Interviewer: The target is a VRR-NUC domain-containing protein, with this sequence: MTLEQKIQNDIMVAMARHGCTVFRSNAGTVQTKFGTVIKLAPKGWPDITGFRHSDGKIILIEVKNETGKLRKDQIKFQKFIENKPVLYGVCRSVEDAIGLIESN

The starting nanobody, numbered sequentially along its chain, is: QVQLQESGGGLEQPGGSLRLSCATSGVISSISFTGWYRQAPGKQRELVATFFKRGSTLYADFVEGRFTISRDNAKNTVYLQMNGLRPEDTAVYYCHAKDRSRRLFDSTRYWGQGTQVTVSS

Structure prediction before any mutation:
Amino acid sequence: MTLEQKIQNDIMVAMARHGCTVFRSNAGTVQTKFGTVIKLAPKGWPDITGFRHSDGKIILIEVKNETGKLRKDQIKFQKFIENKPVLYGVCRSVEDAIGLIESN
Amino acid sequence: QVQLQESGGGLEQPGGSLRLSCATSGVISSISFTGWYRQAPGKQRELVATFFKRGSTLYADFVEGRFTISRDNAKNTVYLQMNGLRPEDTAVYYCHAKDRSRRLFDSTRYWGQGTQVTVSS
């Protein structure tokens, strides 16, 4: 398990304990076992998607380790999302994720 | 900028108590949380406790109810009350704060210089 996967798992547990429902998000396309192409979330979509129970606000979390950098498609996503009424953030720890949902 | 000043470390006996303080100064209105990490020789820095802007708290499992984090808003100071100290609590304790700018979506990390806590066997 990578450090980022551990951080992501810990964040998901913490979000469930803090009044949110979240799931892992996959971006791009997948091909099923016999050739069907399924479009998933758009390229650059964050690692975790969900909502806060208290007000229904969408939660979008990009997970990085302490030194990780955003890819170009993730930076484009940030520009797309910056004026939308959602809880979006880059989180490098459980504290970052809790801070996101409790500061807004 | 944010500046963090720790105090309150020292030498203690097993079962003893210490209170660590972390005073924050500078541009503090955007601070999302303040907390404590510790680092023992040869180990990675690890979370101890966090105090969030709206008053909720997070503790590492090893704390086991022995430590309490709190905030005095008038003094812009976060405290870590450490009770039931054990030799394995020996470490440098670092105050840590994060802010989250409305424009950046990523947090800015600030660290204090650290304060030594030593619990003799």
């Amino acid at each position: 398990m990578t450090l980022e996967q551990k951080i992501q798992n810990d964040i998901m547990v913490a979000m469930a304990r803090h009044g949110c429902t979240v799931f892992r998000s996959n971006a791009g396309t997948v091909q099923t076992k016999f050739g069907t192409v399924i479009k998933l979330a758009p390229k650059g979509w964050p690692d975790i998607t969900g909502f806060r129970h208290s007000d229904g606000k969408i939660i979008l979390i990009e997970v990085k380790n302490e030194t990780g950098k955003l890819r170009k498609d993730q930076i484009k996503f940030q520009k797309f999302i910056e004026n939308k009424p959602v809880l979006y953030g880059v989180c490098r720890s459980v504290e970052d994720a809790i801070g996101l949902i409790e500061s807004n | 900028q944010v500046q963090l000043q720790e105090s309150g470390g020292g030498l203690e006996q097993p079962g003893g108590s210490l209170r660590l303080s972390c005073a924050t100064s500078g541009v503090i209105s955007s601070i999302s949380f303040t907390g404590w990490y510790r680092q023992a020789p040869g180990k990675q820095r690890e979370l101890v406790a966090t105090f969030f802007k709206r008053g909720s708290t997070l503790y590492a499992d090893f704390v086991e109810g022995r430590f309490t984090i709190s905030r005095d808003n008038a003094k812009n100071t976060v405290y870590l009350q450490m009770n039931g100290l054990r030799p394995e609590d020996t470490a440098v304790y670092y105050c840590h704060a994060k802010d989250r700018s409305r424009r950046l979506f990523d947090s800015t990390r600030y660290w204090g210089q650290g304060t030594q806590v030593t619990v003799s066997s």

Designer: All structures and statements about binding here come from computation, not experiment.

Interviewer: What does Phe105Pro do in the binder's CDR3?

Designer: The calculation is neutral, so the parent stays. Phe105 lies against target Gln78, Glu82 and Tyr88 and makes a backbone hydrogen bond with target Val90. Proline keeps only Gln78 and Tyr88, but new hydrogen bonds from binder Thr50 and His96 to target Glu95 may compensate.

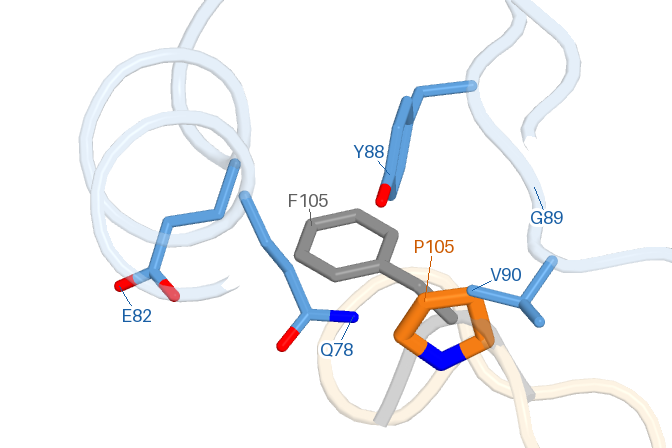
Phe105Pro near target Gln78, Glu82, Tyr88 and Val90, with the old side chain gray, the new one orange and target residues blue. The close-ups each come from a single predicted structure, whose polar contacts are dashed; the text counts only contacts that most of the models share.

Interviewer: And Arg54Gln, in CDR2?

Designer: Predicted binding is essentially unchanged, and the parent stands. Arginine hydrogen-bonds to the backbone of target Glu102, while glutamine simply rests against that residue. The bond seems dispensable.

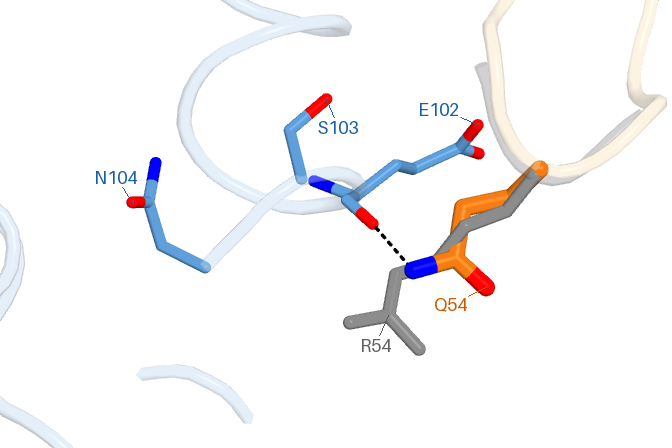
Arg54Gln beside target Glu102, Ser103 and Asn104.

Interviewer: How does Phe52Asp + Asp106Glu fare?

Designer: It is a large predicted loss, with no reliable pose. In the parent, CDR2's Phe52 covers Glu95, Ile98 and Gly99 on a target helix, and CDR3's Asp106 forms a salt bridge with target Arg92. Replacing a ring with a negative charge beside an acidic helix is the likelier problem, though the substitutions aren't separated.

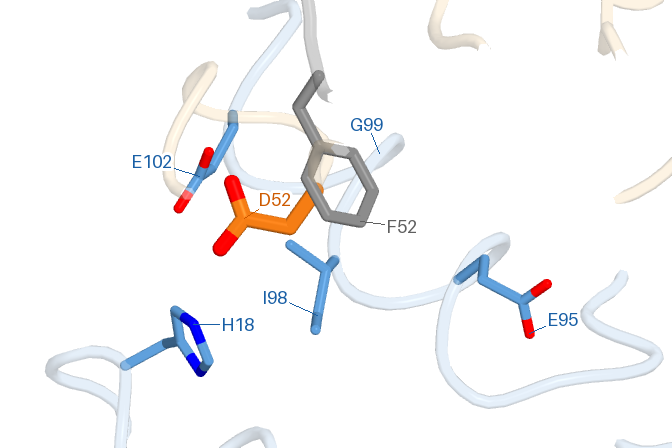
Phe52Asp, laid onto the parent's pose, near target Glu95, Ile98, Gly99 and Glu102.

Interviewer: What about Phe33Arg + Asp106Trp?

Designer: The calculation strongly disfavors it. In CDR1, Phe33 sits against target Glu95 and Asp96, and arginine forms salt bridges with both. However, Trp106 finds no stable contact, giving up target Val90 and Arg92, and binder Ser32 loses its hydrogen bond to target Ser103. New salt bridges don't guarantee a better interface.

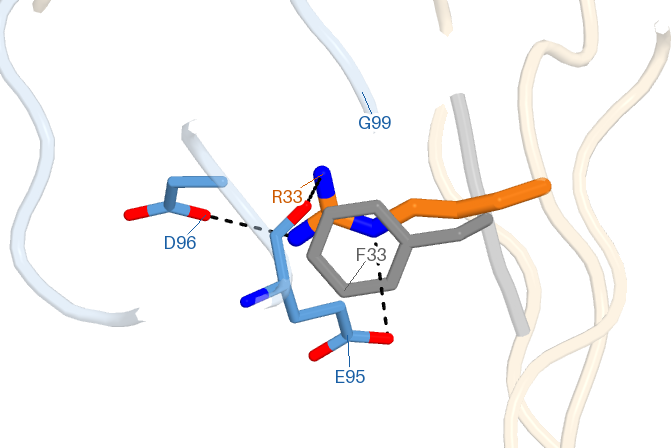
Phe33Arg with target Glu95, Asp96 and Gly99.

Interviewer: What happens with Arg54Ser + Lys98Leu?

Designer: This is a predicted gain, and it becomes the parent. Ser54 hydrogen-bonds to target Glu102. In CDR3, Leu98 trades lysine's salt bridge with target Asp96 for simple packing, while binder Arg109 now pairs with Asp96 and lies against target Arg92, despite their like charges. Removing the lysine may free Asp96 for that arginine, but this mutant alone can't assign credit.

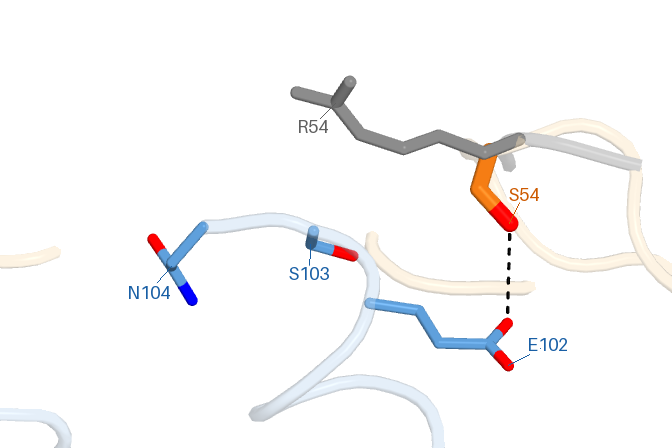
Arg54Ser beside target Glu102, Ser103 and Asn104.

Interviewer: How does Ser32Lys + Leu58Ser compare with that parent?

Designer: It brings a large predicted loss, and the complex can't be placed with confidence. CDR1's Ser32 only grazes target Gly99, Leu100 and Ser103, and CDR2's Leu58 only brushes target Glu95 and Ile98. Lysine might crowd the helix, or serine might remove useful nonpolar cover, but such light contacts explain little.

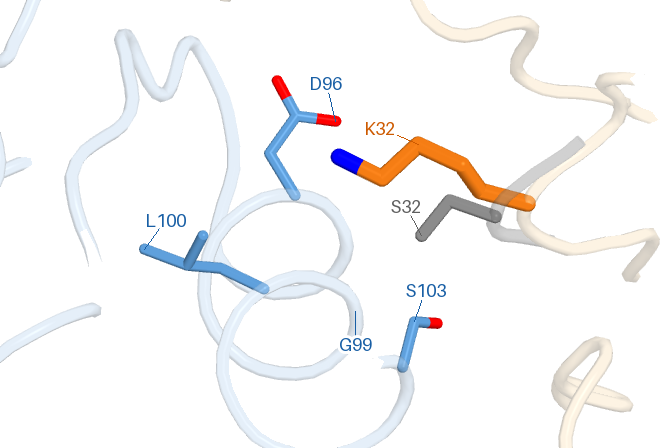
Ser32Lys near target Asp96, Gly99, Leu100 and Ser103.

Interviewer: And Phe33Leu + Arg109Trp?

Designer: The pair is disfavored by the calculation. Leu33 still touches target Glu95, as phenylalanine does. In CDR3, Trp109 rests on target Ser93 but lacks arginine's contacts with target Arg92 and Asp96. Binder Arg100 and Ser107 pick up Asp96, apparently without making up the difference, although either substitution could be responsible.

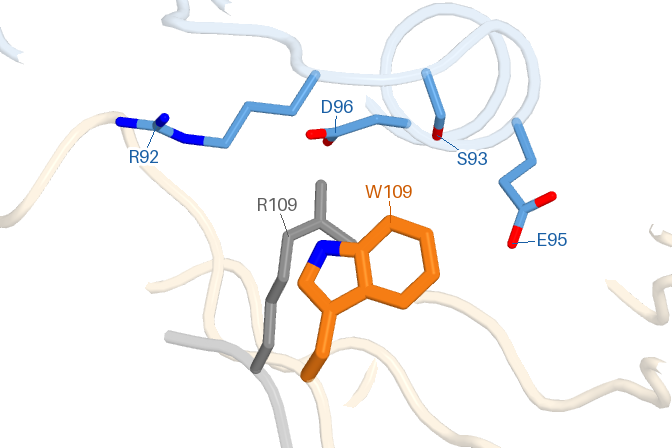
Arg109Trp with target Arg92, Ser93, Glu95 and Asp96.

Interviewer: What does Arg100Trp do in CDR3?

Designer: The result is a predicted loss. Arginine hydrogen-bonds to the backbone of Val90, on a target strand. Tryptophan instead leans on target Gly89 and Leu100, and binder Arg109 stops packing against target Arg92. Nonpolar bulk seems a poor replacement for that polar link.

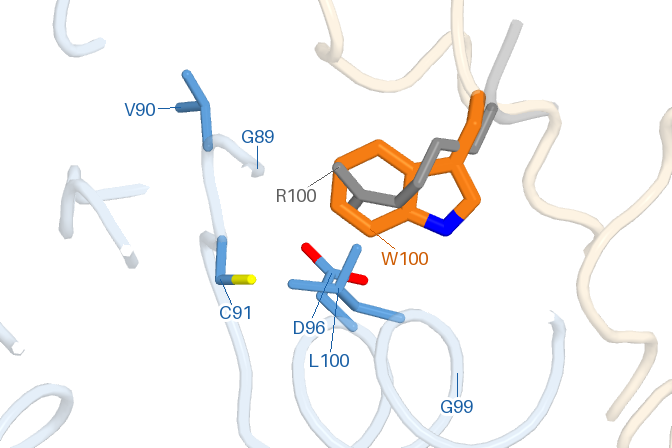
Arg100Trp near target Gly89, Val90, Asp96 and Leu100.

Interviewer: What if Ser54Arg restores the original residue?

Designer: The prediction hardly moves, so serine stays. Arginine lies against target Glu102 and Ser103 in place of serine's hydrogen bond to Glu102. Since this mutant differs from the start only by Lys98Leu, the earlier gain probably comes from position 98.

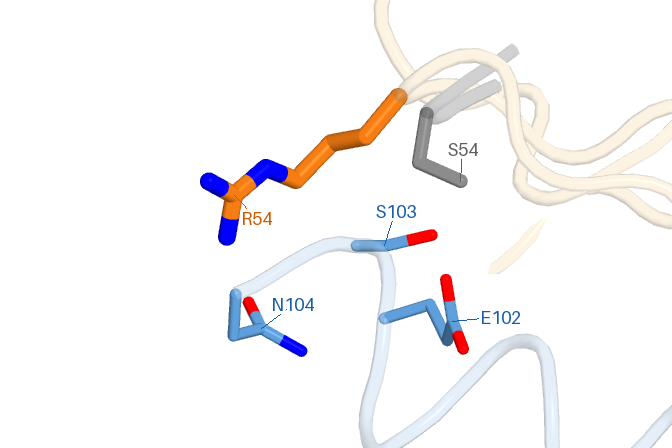
Ser54Arg beside target Glu102, Ser103 and Asn104.

Interviewer: How about Arg109His?

Designer: That single substitution causes a large predicted loss. Histidine hydrogen-bonds to target Asp96, but the salt bridge and the packing on target Arg92 disappear. Being shorter and mostly uncharged, it probably can't serve both residues as arginine does.

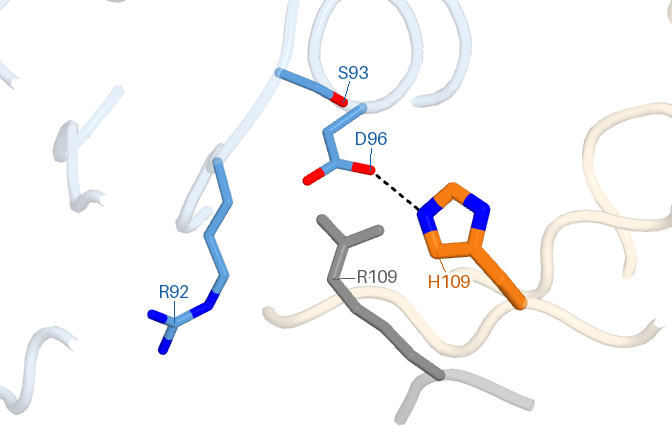
Arg109His with target Arg92, Ser93 and Asp96.

Interviewer: And Asp106Tyr?

Designer: It is neither favored nor disfavored, and aspartate is kept. Tyrosine makes no lasting contact, losing the packing on target Val90 and the salt bridge with target Arg92. Binder Arg100 shifts its backbone partner from target Val90 to Asp96. The bridge looks expendable, which casts more suspicion on Phe52Asp and Phe33Arg in the earlier pairs.

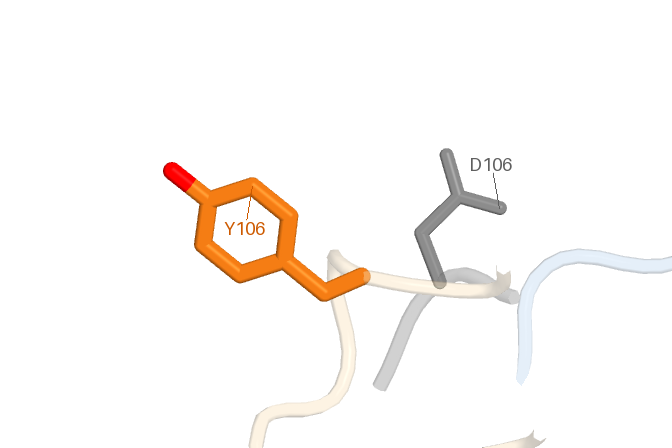
Asp106Tyr, with the parent laid onto the new pose and no target residue close enough to draw.

Interviewer: What comes of Phe52Leu + Phe105Ile?

Designer: The calculation heavily disfavors it and finds no trustworthy pose. Both stay hydrophobic, but the flat rings against the target's Glu95 to Gly99 stretch and its Gln78, Glu82 and Tyr88 patch are gone. Since position 105 tolerates proline, I suspect Phe52 matters more, though isoleucine could behave differently.

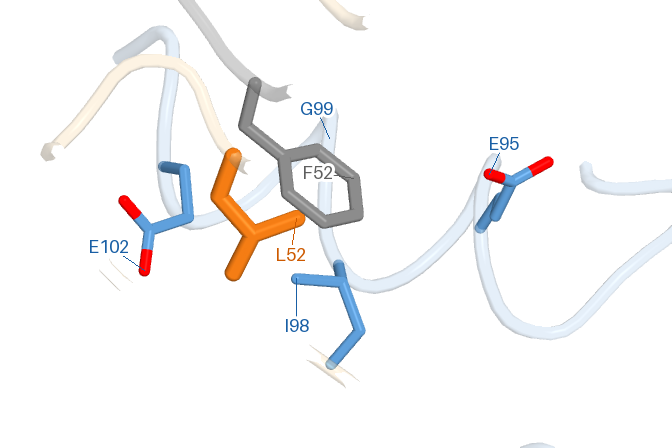
Phe52Leu near target Glu95, Ile98, Gly99 and Glu102.

Interviewer: And Ser54Ala + Ser56Phe, both in CDR2?

Designer: Together they give a large predicted loss. Both serines hydrogen-bond to target Glu102. Alanine scarcely reaches it, and phenylalanine settles against target His18 and Ile98, while binder Arg109 loses contact with target Arg92. Position 54 manages without its bond elsewhere, so Ser56Phe, or losing both hydroxyls at once, is the more plausible cause.

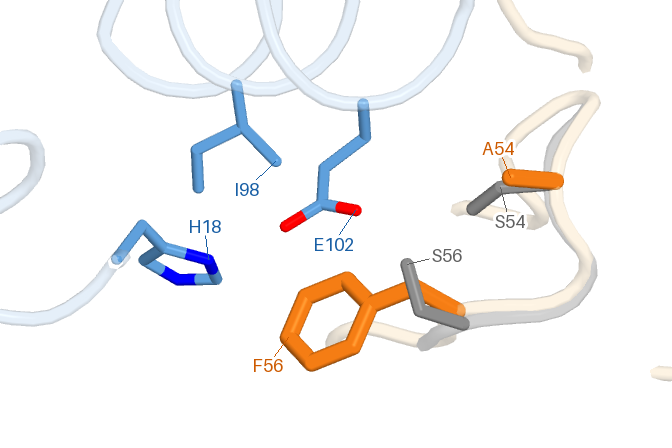
Ser54Ala + Ser56Phe with target His18, Ile98 and Glu102.

Interviewer: What does Leu98Val do?

Designer: It is favored by the calculation and becomes the new parent. Leucine presses on target Asp96, whereas valine hardly meets it. Binder Arg100 gains a salt bridge with Asp96, and binder Thr50 regains packing on target Glu95. The smaller side chain may help by leaving room for its neighbors.

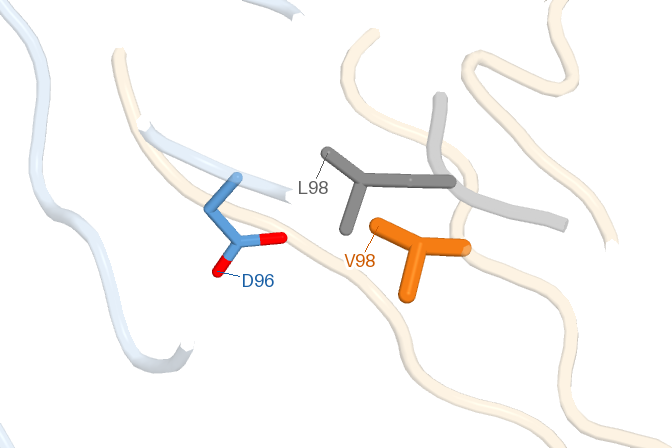
Leu98Val beside target Asp96.

Interviewer: How does Ser56Lys + Arg109Asp fare from there?

Designer: The predicted loss is large. Lys56 swaps serine's hydrogen bond for a salt bridge with target Glu102, but Asp109 holds on to nothing. In this parent, Arg109 packs against target Glu66 and Arg92, hydrogen-bonds to Ser93 and pairs with Asp96. Reversing its charge beside two acids probably outweighs anything lysine adds.

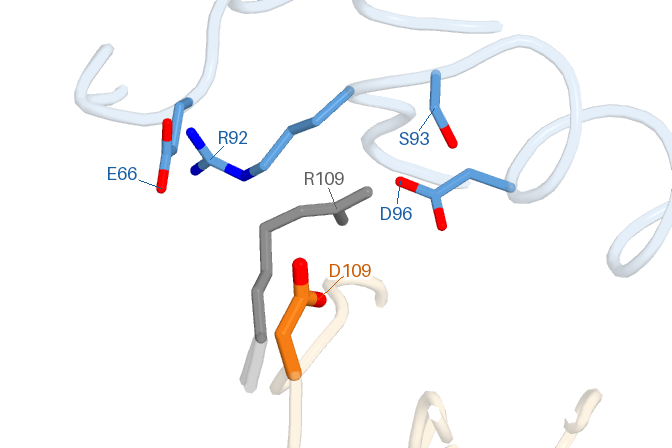
Arg109Asp near target Glu66, Arg92, Ser93 and Asp96.

Interviewer: And Arg100Trp + Arg109Asn?

Designer: This mutant is strongly disfavored by the calculation. Trp100 lies on target Gly89 and Leu100 without arginine's bond to the Val90 backbone, and Asn109 has no consistent partner. Target Asp96 loses both salt bridges, and neither neutral side chain can supply the missing charge.

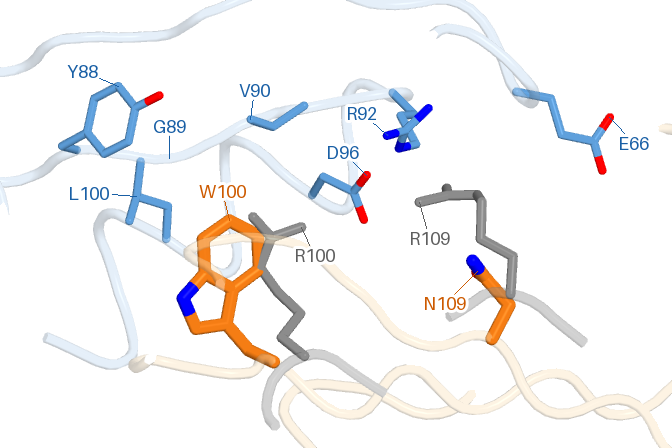
Arg100Trp + Arg109Asn near target Glu66, Gly89, Val90, Arg92, Asp96 and Leu100.

Interviewer: What about Arg100Trp alone on this parent?

Designer: It is a predicted loss, though smaller than the pair's. Tryptophan touches target Gly89 but gives up the links to target Val90 and Asp96, and a new hydrogen bond from binder Arg102 to target Asn104 doesn't rescue it. The comparison suggests Arg109Asn carries a cost of its own.

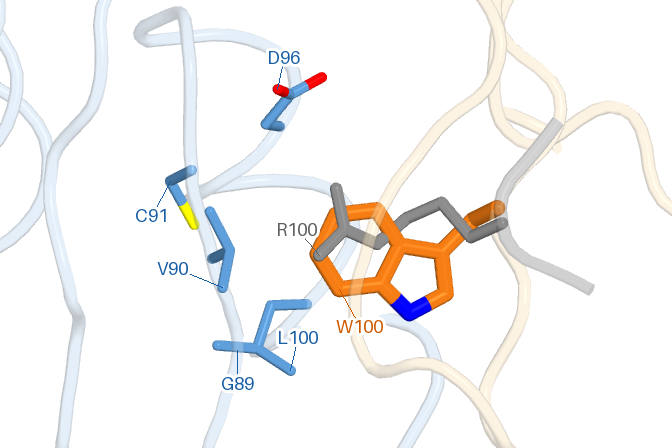
Arg100Trp near target Gly89, Val90, Asp96 and Leu100.

Interviewer: Which design comes out best overall?

Designer: The Leu98Val mutant, which is Arg54Ser + Lys98Val relative to the start. It is a large predicted gain over that design, with a confidently modelled interface.

Its sequence is: QVQLQESGGGLEQPGGSLRLSCATSGVISSISFTGWYRQAPGKQRELVATFFKSGSTLYADFVEGRFTISRDNAKNTVYLQMNGLRPEDTAVYYCHAVDRSRRLFDSTRYWGQGTQVTVSS

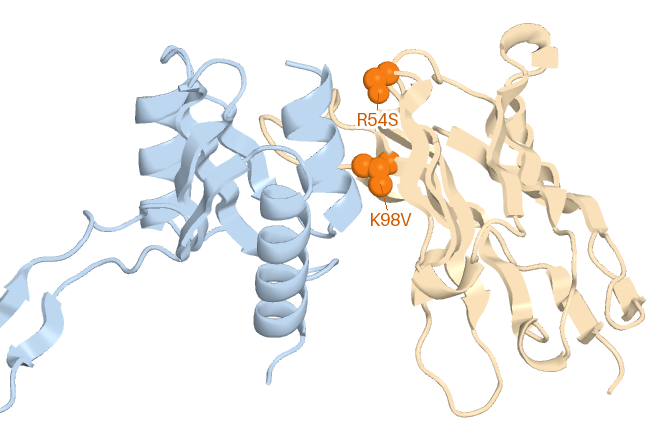
The final complex, with the target pale blue, the binder pale orange and side chains that differ from the start as orange spheres.

Interviewer: So what does this target want from a binder?

Designer: The predictions favor arginines at binder positions 100 and 109, both pairing with target Asp96 while also reaching the neighboring strand or loops. Nearby, position 98 does best with a small nonpolar residue, valine over leucine over lysine.

Along the target helix, the favored design surrounds Glu95 with binder Phe33, Tyr37, Leu47, Thr50 and Phe52, covers Ile98 with binder Phe52 and Leu58, and offers Glu102 a hydroxyl from binder Ser56. The case for keeping Phe33, Phe52, Ser56 and Leu58 is less certain, because they change only in pairs. Binder positions 54, 105 and 106 contact the target but tolerate the single substitutions tried.

The calculation argues against replacing either key arginine, probably against losing the ring at 52, and against judging a substitution by its own new contacts while overlooking what its neighbors gain or lose.